An asparagine in a loop of phytanoyl-CoA dioxygenase from Burkholderiales lay where two heavy-chain loops of an antibody Fv met their target. Its amide side chain could both donate and accept hydrogen bonds, and offered a flat face for packing.

Target sequence: MLAPAHLQALDAALGAAPENSRRMLQLGWCRELAEEVRMQLVAGGLISADYVAVQCTYFEKSRDHNWLVALHQDLSIPVKARIDHASLSGWSEKDGALFVQPPVAVLEQLLALRLHIDACGPEDGALKVIPGSHLNGRLGENDKALAKAGAEAVLCPVAQGAGMAMRPLLLHASSKATGSSRRRVLHFLFGPPALPFGLEWA

Starting Fv: VH: EVTLKESGPALVKPTQTLTLTCTFSGFSSSAAIGRLGWIRQPPGKALEWLANIYWSDRKYYNPSLKNRLTISKDTSKNQVVLTMTNMDPVDTATYYCARLPSSDRDVWGQGTMVTVSS VL: DIQMTQSPSSLSASVGDRVTITCLASEDVFLILAWYQQKPGKAPKLLIYANSKLQSGVPSRFSGSGSGTDYTLTISSLQPEDFATYYCQQYMSERLTFGGGTKVEIK

Binder residues are marked HC (heavy chain) or LC (light chain) and numbered sequentially along each chain; unmarked residues belong to the target. All structures and changes in binding were computed, and none was checked by experiment.

The asparagine, N136, was hydrogen-bonded to the backbone of HC A31 and HC G34 in CDR-H1 and rested against HC Y54 and HC W55 in CDR-H2. LC F30, LC I32 and LC M92 covered a second patch, formed by the helix bearing A105, V106 and Q109 and the loop from P192 to F197.

In round 1, HC A31I/I33Q with LC M92L gave a predicted gain and became the current lead. HC I31 kept the backbone bond to N136 and reached I130 and S133, plausibly burying surface that alanine left open. HC Q33 made no stable contact, and LC L92 in CDR-L3 held F197 but released V106 and P196. HC W55 added L139, while HC G34 lost its bond. No single substitution could be credited.

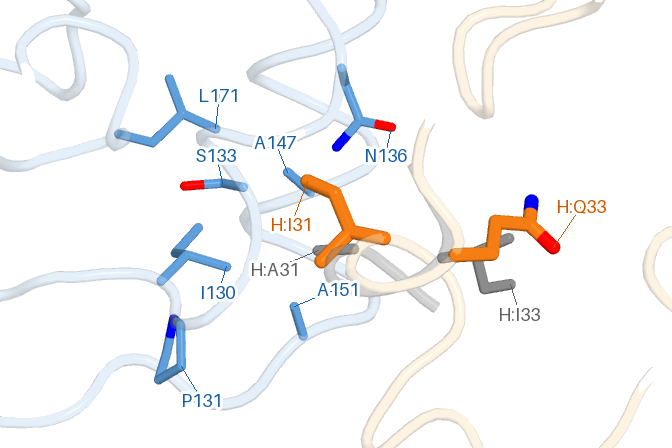
HC A31I/I33Q near I130, S133 and N136, with old side chains in gray, new ones in orange and target residues in blue. These views use one predicted model apiece and draw its polar contacts as dashes; the description keeps to bonds found in a majority of the models.

Round 2 tested HC A32F, which the calculation strongly disfavored. Alanine had grazed G132 and L135; phenylalanine only brushed N136, and neighboring HC I31 lost I130, S133 and its bond to N136. Although HC Q33 gained L135, the bulky ring had probably displaced CDR-H1.

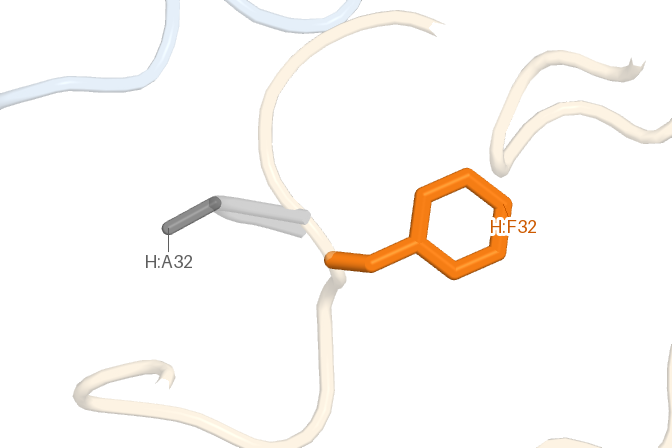
HC A32F, with the old binder superimposed on the new pose.

Round 3 combined HC A32F/R58K/R105S, for a predicted loss. HC I31 shed the same contacts, and HC K58 lacked arginine's hydrogen bond to the R138 backbone. HC position 105 had no stable contact before or after. New bonds from the HC G34 backbone to L135 and N136 may explain why the loss was milder than with HC A32F alone.

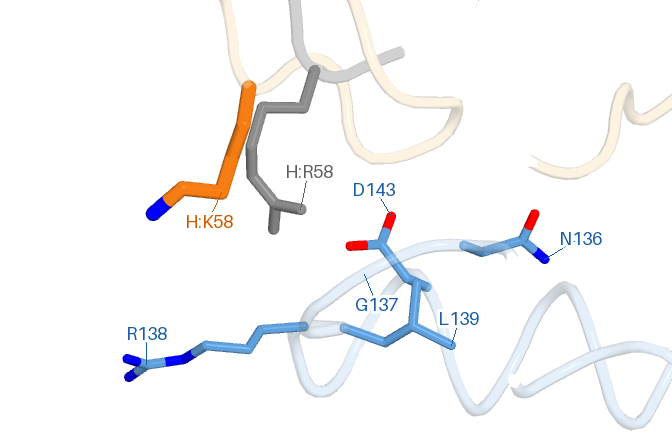
HC R58K beside G137, R138 and L139.

With HC A32N/R58S and LC I32V in round 4, the modelled interface deteriorated sharply. The Fv shifted, HC N32 only skimmed N136, and HC I31 left I130. Both shortened side chains lost a partner, presumably for lack of reach: HC S58 missed R138, and LC V32 kept A105 but not V106.

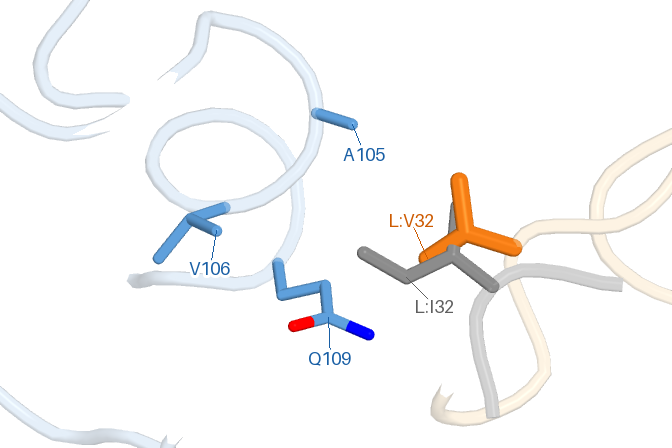
LC I32V beside A105, V106 and Q109.

In round 5, HC G34T/Y54L/W55M was predicted to impair binding. Tryptophan had spanned N136, L139, D143, L146 and A147, whereas methionine met only D143. HC T34 packed against N136, but HC L54 and HC I31 disengaged as the pose moved. Aliphatic side chains seemed poor replacements for broad aromatic faces.

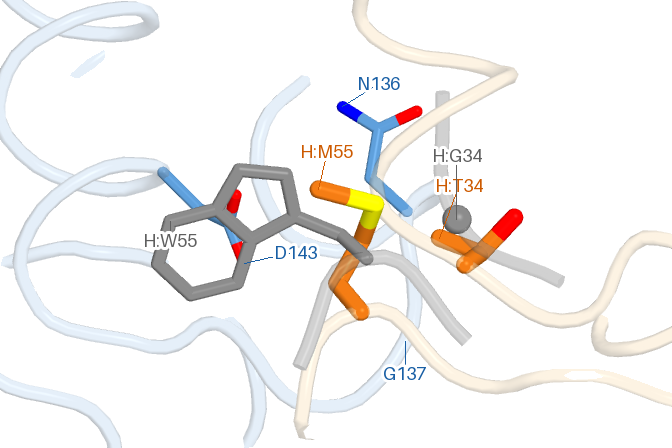
HC G34T/W55M near N136, G137 and D143, with the old binder superimposed on the new pose.

Round 6 paired HC A32G with LC L92M and left predicted binding about level, so the current lead stayed. Glycine grazed G132 and L135 as alanine had, consistent with a need for smallness there. Methionine regained P196 without evident benefit.

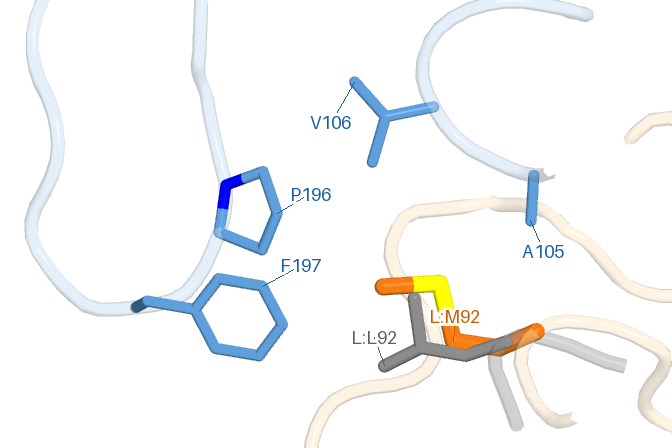
LC L92M near V106, P196 and F197.

HC Y54T with LC K53D, in round 7, brought a large predicted loss. The tyrosine had packed against N136, and the lysine in CDR-L2 had hydrogen-bonded to target Y51. The variant could not be placed reliably, so the damage could not be traced to either contact.

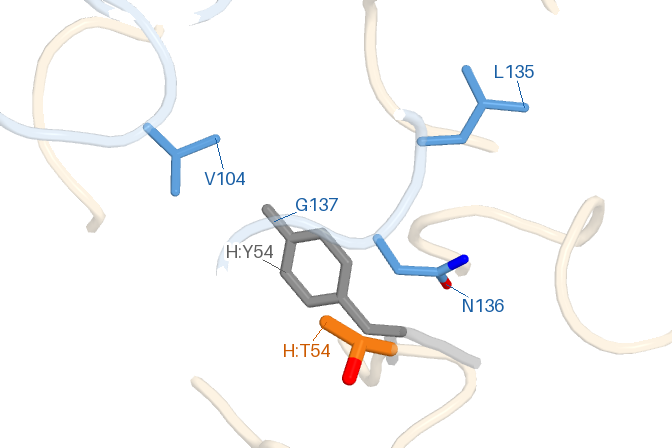
HC Y54T near V104, L135 and N136.

Round 8 introduced HC Y54R/R99Y with LC L92N and was strongly disfavored. Again no dependable pose emerged. Charge in place of the ring on N136, bulk beside L135, or a polar amide against F197 could each have contributed.

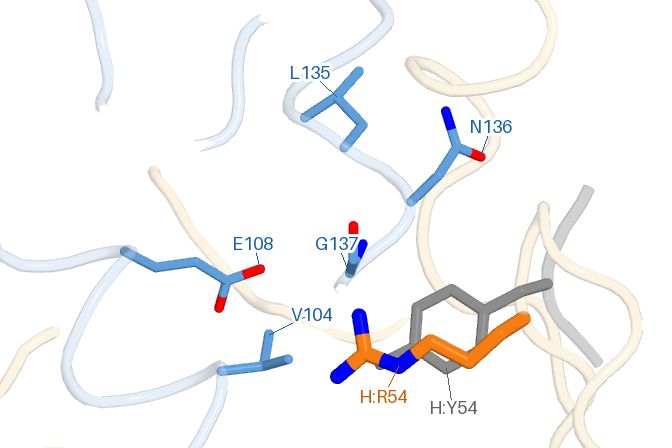
HC Y54R near E108, L135 and N136, with the variant superimposed on the earlier pose.

In round 9, HC R58D with LC I32M/A50S was predicted to impair binding severely. The pose was uncertain. Aspartate could not donate a hydrogen bond to the R138 backbone as arginine could, but the LC substitutions beside A105, V106 and Q109 may also have mattered.

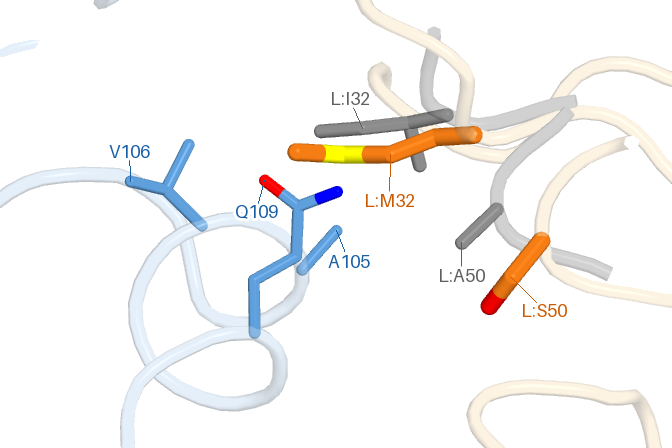
LC I32M/A50S beside A105, V106 and Q109.

Round 10 joined HC S102P to LC L31I, and the modelled interface improved; both entered the current lead. Proline in CDR-H3 gave up serine's contact with E108. In CDR-L1, isoleucine packed against P192 where leucine had found no stable partner, and LC F30 also reached P192. Covering that nonpolar ring may have supplied the gain, although proline could also have stiffened CDR-H3.

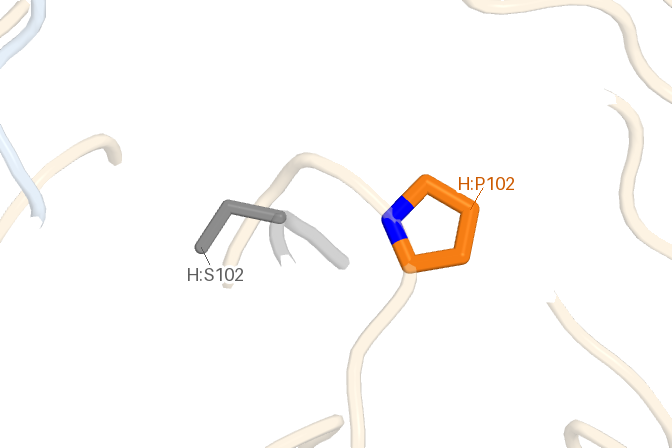
HC S102P, with the old binder superimposed on the new pose.

Round 11 tested HC R58K alone, which was neutral in the calculation and was not retained. This time lysine preserved the bond to the R138 backbone, suggesting that either long, positively charged donor could serve.

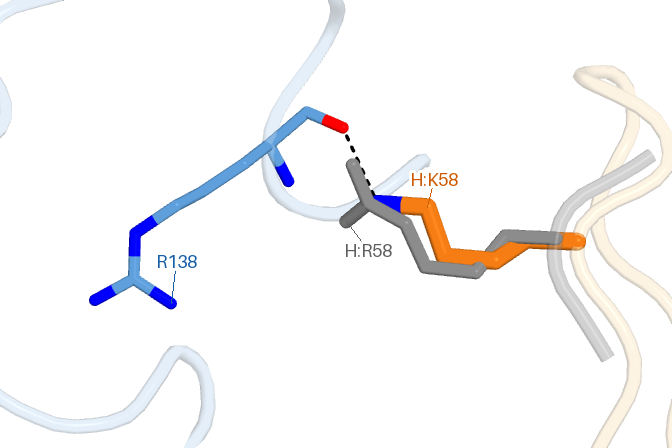
HC R58K beside R138.

HC I31Y/R105F followed in round 12, with a large predicted loss. HC I31 had fitted against I130 and S133 while bonding to N136, and HC R105 had lain against L135. The rings may have crowded these sites, but the pose was too uncertain to tell.

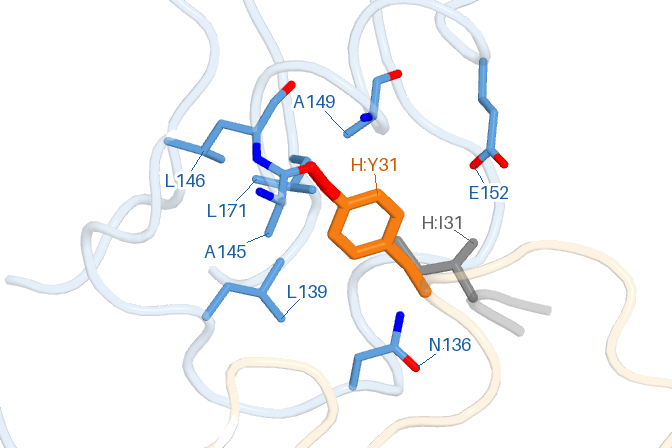
HC I31Y near N136, L139 and L146.

In round 13, LC I32T was favored by the calculation and joined the current lead. Threonine kept A105 and Q109 but released V106. LC F30 exchanged A194 for Q109, LC I31 also gained Q109, and LC L92 reached P196. A smaller, partly polar side chain that remained branched may have let its neighbors settle around the glutamine.

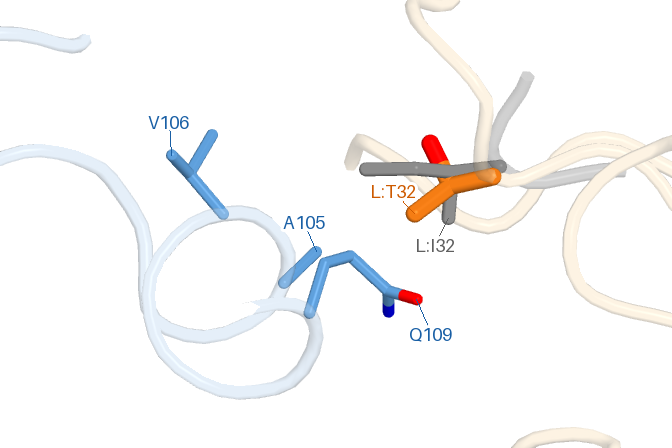
LC I32T beside A105, V106 and Q109.

Under LC D28F/I31E/T32Y in round 14, the modelled interface deteriorated greatly. Tyrosine added V106 and a hydrogen bond to Q109, but LC F28 lost aspartate's contact with P196, LC E31 left Q109 and P192, and LC F30 lost much of its packing. One residue's new contacts apparently could not offset losses along the loop.

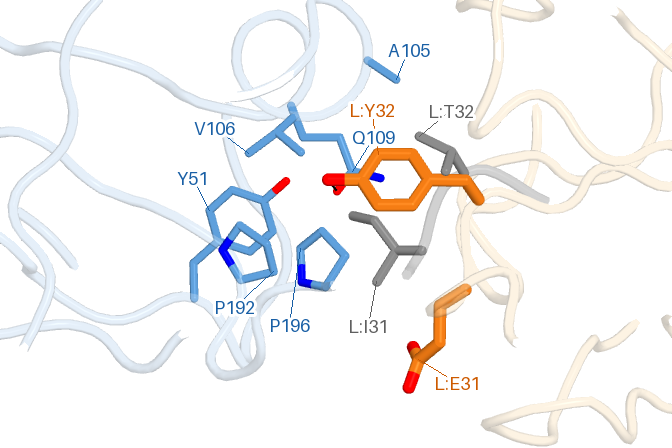
LC I31E/T32Y near A105, V106, Q109 and P192.

Round 15, LC F30M/I31V, produced a predicted loss. Both positions kept all their partners, so the contacts did not explain it. A flexible methionine and a shorter valine may simply have filled the space less well.

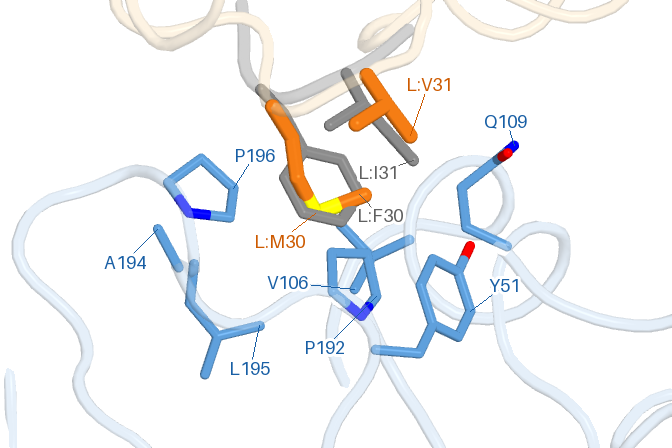
LC F30M/I31V near V106, Q109, P192 and P196.

In round 16, LC E27M left predicted binding essentially unchanged and was set aside. Glutamate had skimmed H85, whereas methionine packed against F197, a plausible nonpolar pairing; meanwhile HC S56 lost D143.

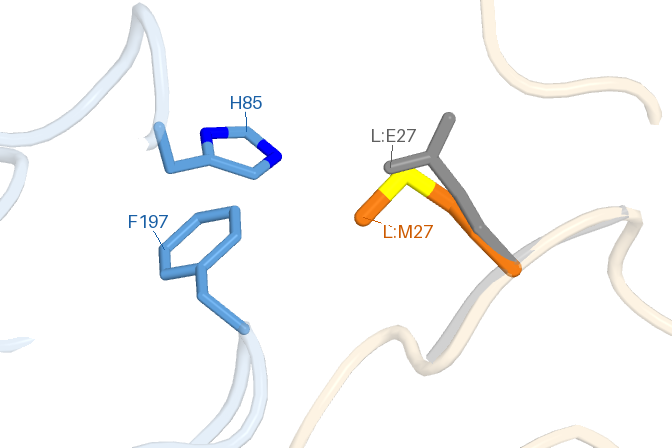
LC E27M near H85 and F197.

Round 17 tried LC I31W/T32S, which was strongly disfavored. Tryptophan met A194 instead of Q109 and P192, while serine hydrogen-bonded to Q109 but left A105. LC F30 traded its packing on Q109 for a backbone bond, and LC D28 lost P196. New hydrogen bonds again seemed not to repay lost packing.

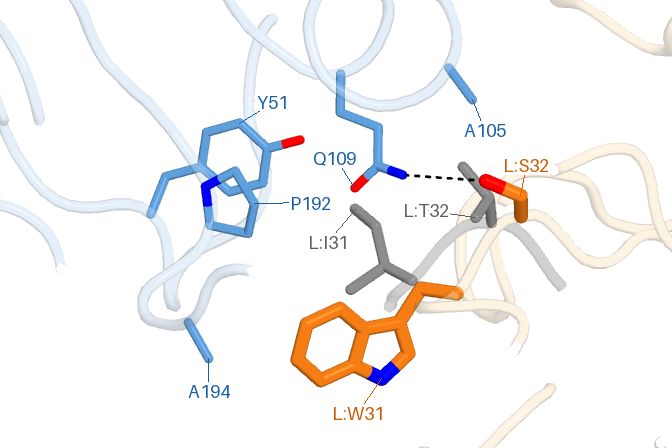
LC I31W/T32S near A105, Q109, P192 and A194.

The best design was the lead from round 13, which carried HC A31I/I33Q/S102P and LC L31I/I32T/M92L and showed a large predicted gain over the start, with a confidently modelled interface.

Final Fv: VH: EVTLKESGPALVKPTQTLTLTCTFSGFSSSIAQGRLGWIRQPPGKALEWLANIYWSDRKYYNPSLKNRLTISKDTSKNQVVLTMTNMDPVDTATYYCARLPPSDRDVWGQGTMVTVSS VL: DIQMTQSPSSLSASVGDRVTITCLASEDVFITLAWYQQKPGKAPKLLIYANSKLQSGVPSRFSGSGSGTDYTLTISSLQPEDFATYYCQQYLSERLTFGGGTKVEIK

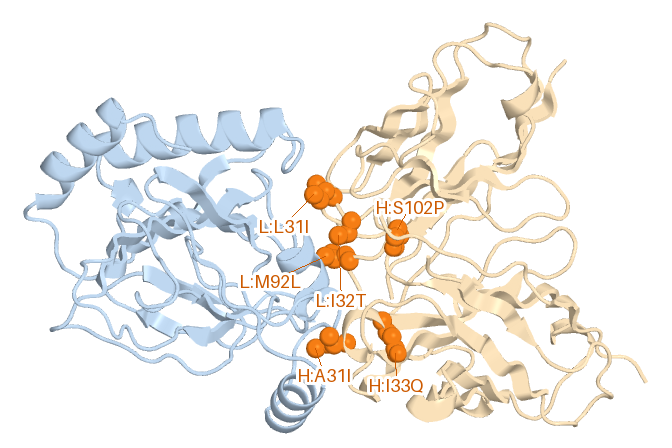
The final complex, with the target in pale blue, the binder in pale orange and side chains that differ from the start as orange spheres.

The predictions favored a binder that held both patches. Around N136, they favored isoleucine at HC 31, packed against I130, S133 and A147; a small residue at HC 32; aromatic HC Y54 and HC W55; and arginine or lysine at HC 58 to reach the R138 backbone. HC R35, never varied, formed a salt bridge with E108. On the second patch, they favored aromatic LC F30 between V106 and the proline-rich loop, isoleucine at LC 31 against Q109 and P192, threonine at LC 32 against A105 and Q109, and leucine or methionine at LC 92 against P196 and F197.

The calculation disfavored bulk at HC 32, as well as combinations that removed the interface aromatics, shortened HC 58, or put large rings at HC 31, LC 31 or LC 32. Because most substitutions came in groups, the clearest evidence concerned those tested alone: HC A32F, HC R58K and LC I32T.